Biochemist: What is the target?

Structural biologist: A DUF1476 domain-containing protein from an unclassified Bradyrhizobium. The site is mostly helical, mixing hydrophobic side chains with charged and polar ones.

Biochemist: The binder is a nanobody, and both chains are numbered sequentially.

Target: MTTFDKREEAFEKKFALEADLKFKAEARGNRLFALWAAEQLGLTGDAAVAYAKEQLAAVFAEGGETAVIRKITGDFAAKGLNFTPDNIRIRWREFFAEALAQLKTGG

Starting nanobody: EVQLVESGGGLVQAGESLRLSCAASGSISSFLLVGWYRQPPGKQREGVAAINADDLTVYAESVKGRFAISKANAKNTVYLQMNSLRPEDTAVYYCKVQGFSRGYWGQGTQVTVSS

Structural biologist: All the structures and binding effects here are computed, and would need confirming by experiment. Each mutant changes the binder and is compared with the running best, initially that starting sequence.

Biochemist: What happens with L33I in CDR1, L56W in CDR2 and Q98L in CDR3?

Structural biologist: Together they are predicted to be very damaging. Binder L33 and L56 originally rest on the target helix running from V49 to F60, while Q98 hydrogen-bonds to the target's G64 backbone. The mutant cannot be placed reliably, so its contacts are unknown and no single change can be blamed.

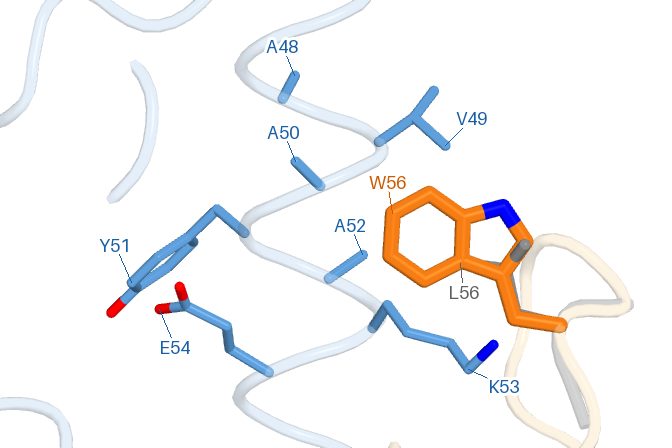
L56W overlaid on the earlier pose near target V49, A52 and K53, with the old side chain gray, the new one orange and target residues blue. Here and below, any dashes link polar atoms that lie close in one sampled model; the text goes by what most predictions agree on, which may be fewer bonds.

Biochemist: And G26L in CDR1, with N52M and L56V in CDR2?

Structural biologist: A predicted loss. The new leucine reaches target F23 and the methionine keeps contact with target L56, but the shorter valine lets go of target V49, A52 and K53. The pose shifts and binder L33 and V58 lose contacts on that helix, which may outweigh the additions.

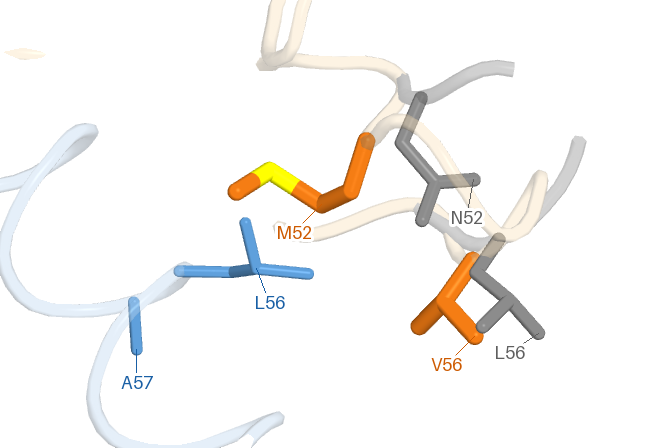
L56V and N52M near target L56 and A57, with the old binder overlaid on the new pose.

Biochemist: What about S29T alone, in CDR1?

Structural biologist: It is predicted to be harmful. Neither serine nor threonine touches the target consistently. Binder Y104 loses contact with target F23, but the contacts don't reveal why an added methyl group would cause that.

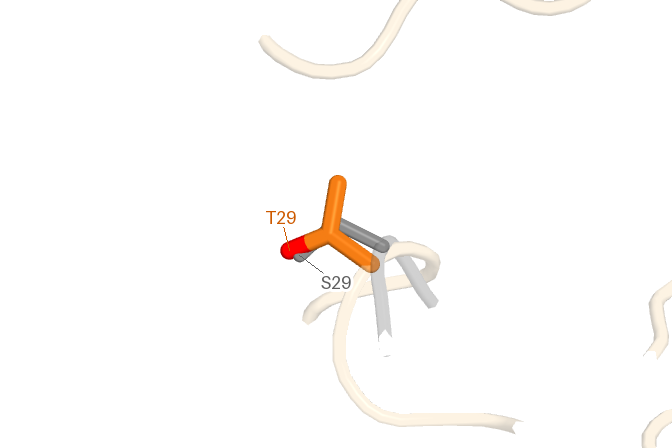
S29T, with the old binder overlaid on the new pose and no target residue close enough to draw.

Biochemist: Suppose S29T comes with G26N, and A53G in CDR2?

Structural biologist: That combination is predicted to stabilize the complex, and becomes the running best. Where glycine only grazed target F23, binder N26 hydrogen-bonds to target D20, an amide being a natural partner for a carboxylate. Binder S30 also gains contact with F23. T29 just brushes target A27, and position 53 stays clear of the target. The new bond is a plausible cause, though the changes aren't separated.

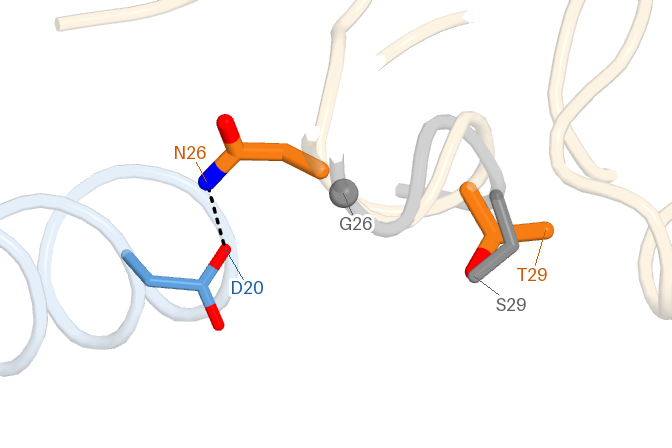
G26N and S29T with target D20, the old binder overlaid on the new pose.

Biochemist: How does Y104T fare, at the end of CDR3?

Structural biologist: It is predicted to destabilize the complex. The tyrosine lies against target F23, whereas threonine makes no lasting contact. It is probably too short to replace that meeting of aromatic rings.

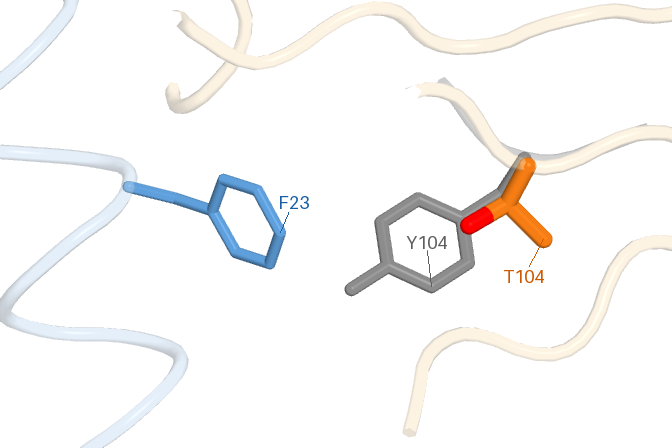
Y104T beside target F23.

Biochemist: What does F31W do in CDR1?

Structural biologist: It comes out as a predicted loss. Phenylalanine contacts target F23, and tryptophan extends this to target E26 and A27. But the pose shifts: binder Q3 and N26 gain contact with F23 while V2 and S30 lose it. The larger ring seems to rearrange its neighbors unprofitably.

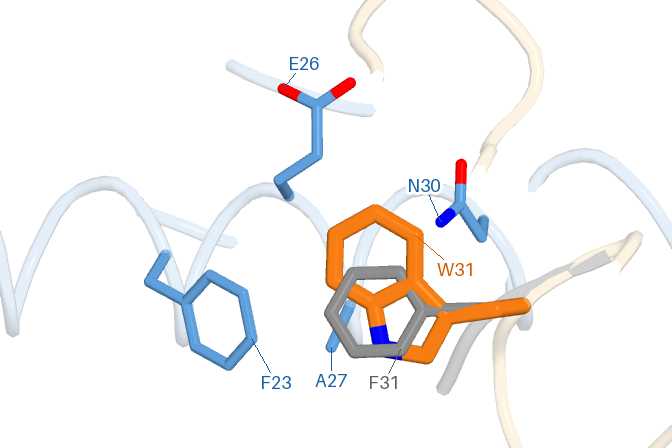
F31W near target F23, E26, A27 and N30, with the old binder overlaid on the new pose.

Biochemist: And next door, S30Y?

Structural biologist: The change is predicted to be damaging. Serine sits against target F23 and K24; tyrosine keeps K24 and reaches A27, but leaves F23. A bulky ring may fit poorly where the loop runs so near the helix.

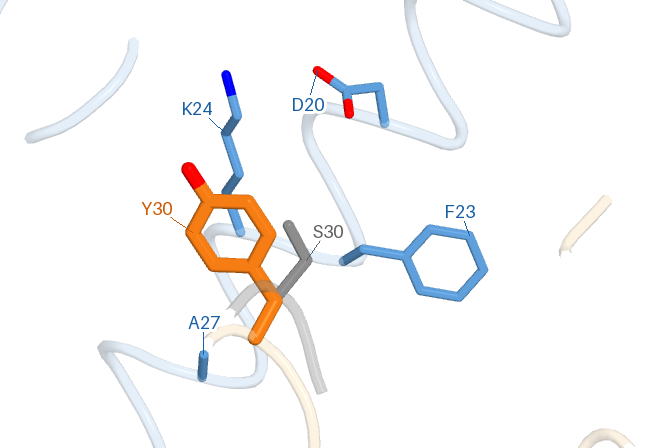
S30Y near target D20, F23, K24 and A27.

Biochemist: What about F31L, with G99L and S101N in CDR3?

Structural biologist: The set is predicted to be harmful. Binder L31 loses target F23 and merely skims A27. L99, replacing a glycine that hardly met the target, now contacts F23, E26 and A27, and N101 reaches target W92, which the serine did not in this comparison. Perhaps these additions cannot replace the ring at 31, but the causes are entangled.

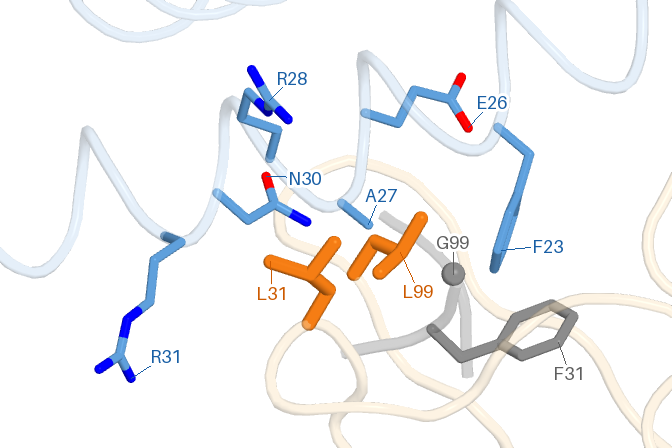
G99L and F31L near target F23, E26, A27 and N30.

Biochemist: Now F100Y, in CDR3?

Structural biologist: It is predicted to be tolerated, with no real difference, so the running best stays. Tyrosine keeps the backbone hydrogen bonds to target E26 and E65 and the contact with W92, losing V68. The shared ring apparently does the work, and the hydroxyl adds no bond.

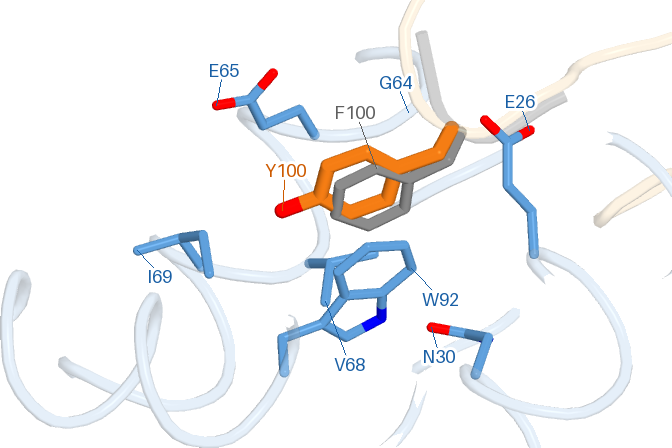
F100Y among target E26, E65, V68 and W92.

Biochemist: Back in CDR1, what of F31R?

Structural biologist: A large predicted loss. Arginine abandons target F23 and lies against target K24, bringing positive charges together, while binder S30 loses both residues. Repulsion and the missing aromatic contact probably both contribute.

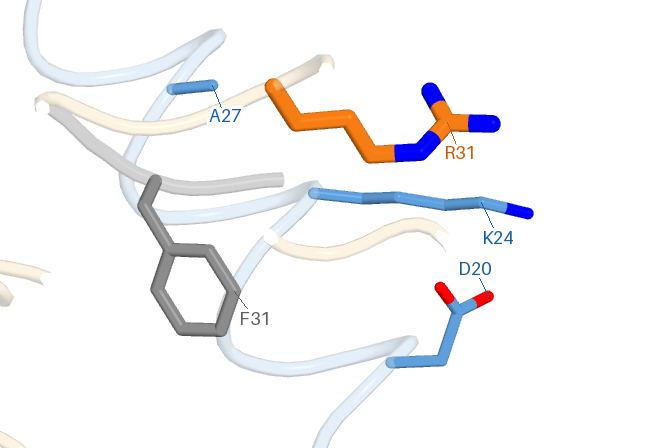
F31R near target D20, K24 and A27, with the old binder overlaid on the new pose.

Biochemist: And G99S by itself?

Structural biologist: That is predicted to destabilize the complex. Glycine only grazes target E26 and G64, while serine adds contact with F23, so the contacts don't explain it. Possibly CDR3 needs a backbone shape that glycine adopts more easily.

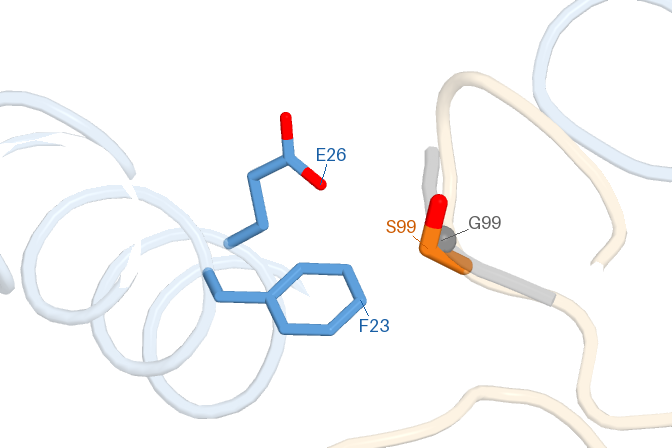
G99S near target F23 and E26.

Biochemist: What does S30G do?

Structural biologist: It is predicted to be advantageous, and joins the running best. The serine's contacts with target F23 and K24 give way to a backbone hydrogen bond with target N30. Binder V2, N26 and F31 gain contacts along that helix, although binder D54 loses a salt bridge to target R31. Dropping the side chain may let CDR1 settle more snugly.

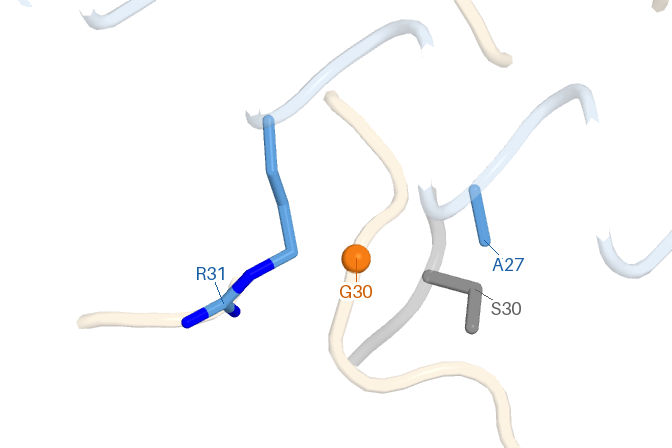
S30G near target A27 and R31, with the old binder overlaid on the new pose.

Biochemist: How about N52T, F100I and S101Q together?

Structural biologist: They are predicted to be harmful. Binder T52 still meets target L56. Isoleucine at 100 keeps target F33, V68 and W92 but loses E65, I69, I72 and I88, and its backbone bond moves from E26 to N30. Q101 keeps W92 but lacks the serine's hydrogen bonds to E26 and E65. A less filled pocket, the lost bonds, or both could be responsible.

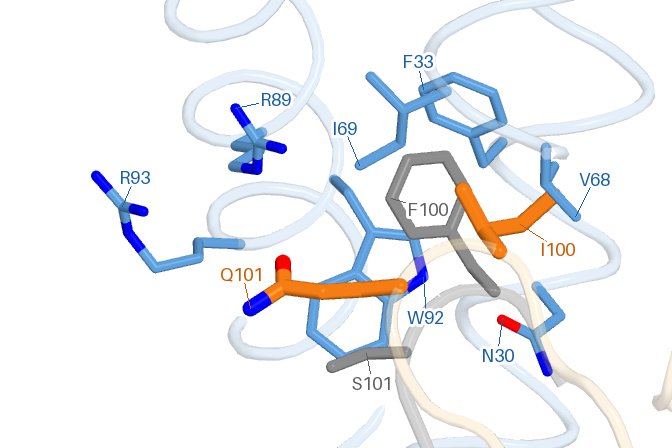
F100I and S101Q near target N30, F33, V68, I69 and W92.

Biochemist: And L33F, in CDR1?

Structural biologist: It is predicted to be severely damaging. Both side chains contact target L56, V59 and F60, yet binder Q98 loses V59, F100 loses target I88 and V2 loses target A19. I infer that the ring is too bulky here and disturbs the wider fit.

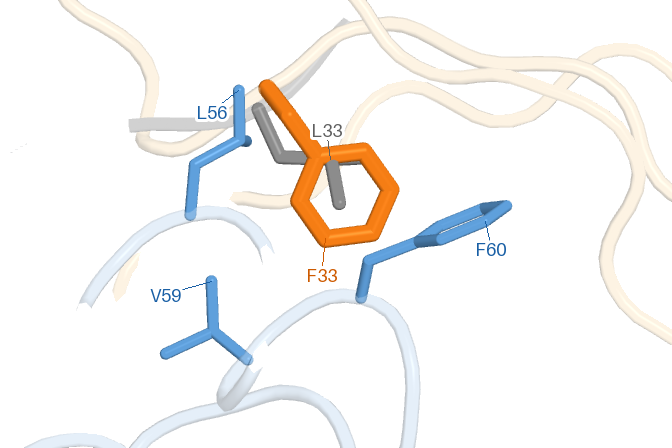
L33F against target L56, V59 and F60.

Biochemist: What happens with L56G in CDR2?

Structural biologist: A predicted gain, carried into the running best. The leucine's contacts with target V49, A52 and K53 fade to a light touch on K53 and L56, while binder D54 reaches V49. Valine also shed those contacts, in a mutant that fared worse, so shrinking alone may not be the reason. Glycine's flexibility might suit this turn.

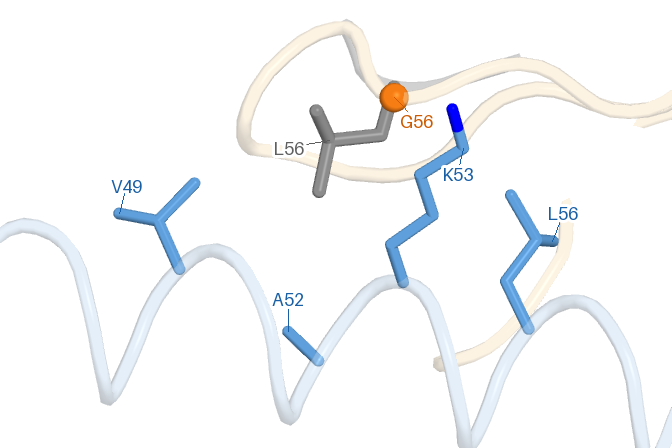
L56G near target V49, A52, K53 and L56.

Biochemist: What about G99D, F100Y and R102S, all in CDR3?

Structural biologist: The mutant is predicted to destabilize the complex. Binder D99 puts a negative charge near target E26, where glycine had none, and S102 gives up the arginine's salt bridge to E26. Y100 hydrogen-bonds to target Q55, but the backbone bonds from positions 100 and 101 to E26 disappear. Since F100Y alone was neutral in an earlier background, I suspect the charge changes.

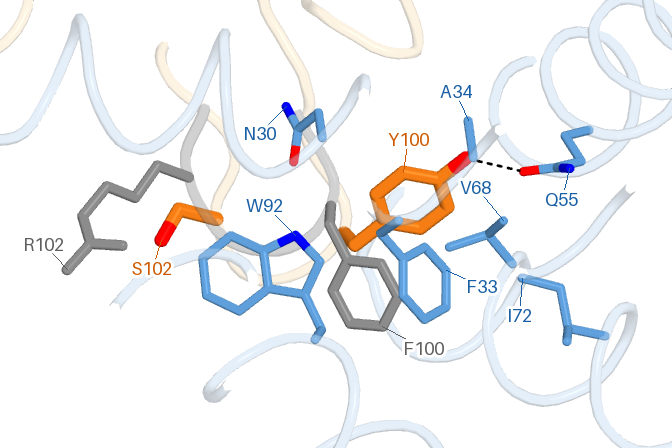
F100Y and R102S, with target N30, F33, Q55, V68 and W92.

Biochemist: And N26G, G30S and F31Y in CDR1?

Structural biologist: They are predicted to be strongly harmful. Binder G26 loses the hydrogen bond to target D20, and S30 trades the bond to target N30 for one to the A27 backbone. Y31 keeps the phenylalanine's contacts and adds a bond to the backbone of target F23. Reversing earlier changes may explain the loss, leaving the tyrosine's own effect unknown.

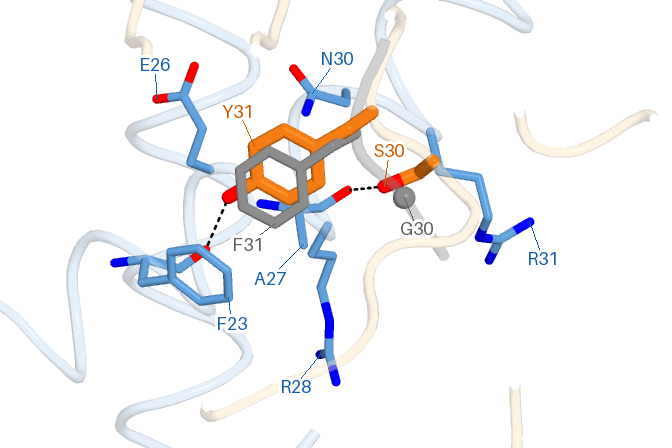
F31Y and G30S near target F23, E26, A27, N30 and R31.

Biochemist: Which design is best overall?

Structural biologist: The one carrying G26N, S29T, S30G, A53G and L56G. It is predicted to bind far better than the start, with a confidently modelled interface.

Final nanobody: EVQLVESGGGLVQAGESLRLSCAASNSITGFLLVGWYRQPPGKQREGVAAINGDDGTVYAESVKGRFAISKANAKNTVYLQMNSLRPEDTAVYYCKVQGFSRGYWGQGTQVTVSS

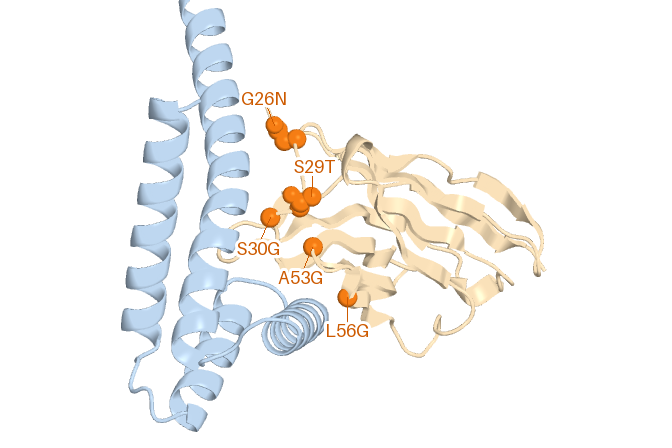
The final complex, with the target pale blue, the binder pale orange and side chains that differ from the start as orange spheres.

Biochemist: So what does this target want from a binder?

Structural biologist: The predictions favor covering target F23 with binder F31 and Y104, assisted by V2 and V97. They favor an aromatic ring at binder 100, in the pocket lined by target F33, V68, I69, I88 and W92, and leucine at 33 against target L56, V59 and F60.

Around those hydrophobic contacts, the favored design pairs binder N26 with target D20, S101 with target E65, and R102 with target E26, though these positions were only altered alongside others. Glycine is favored at binder 30, 56 and 99.

The predictions argue against larger rings at binder 30, 31 and 33, a short side chain at 104, positive charge near target K24 and, less certainly, negative charge near target E26. Here, extra contacts alone do not promise stronger predicted binding.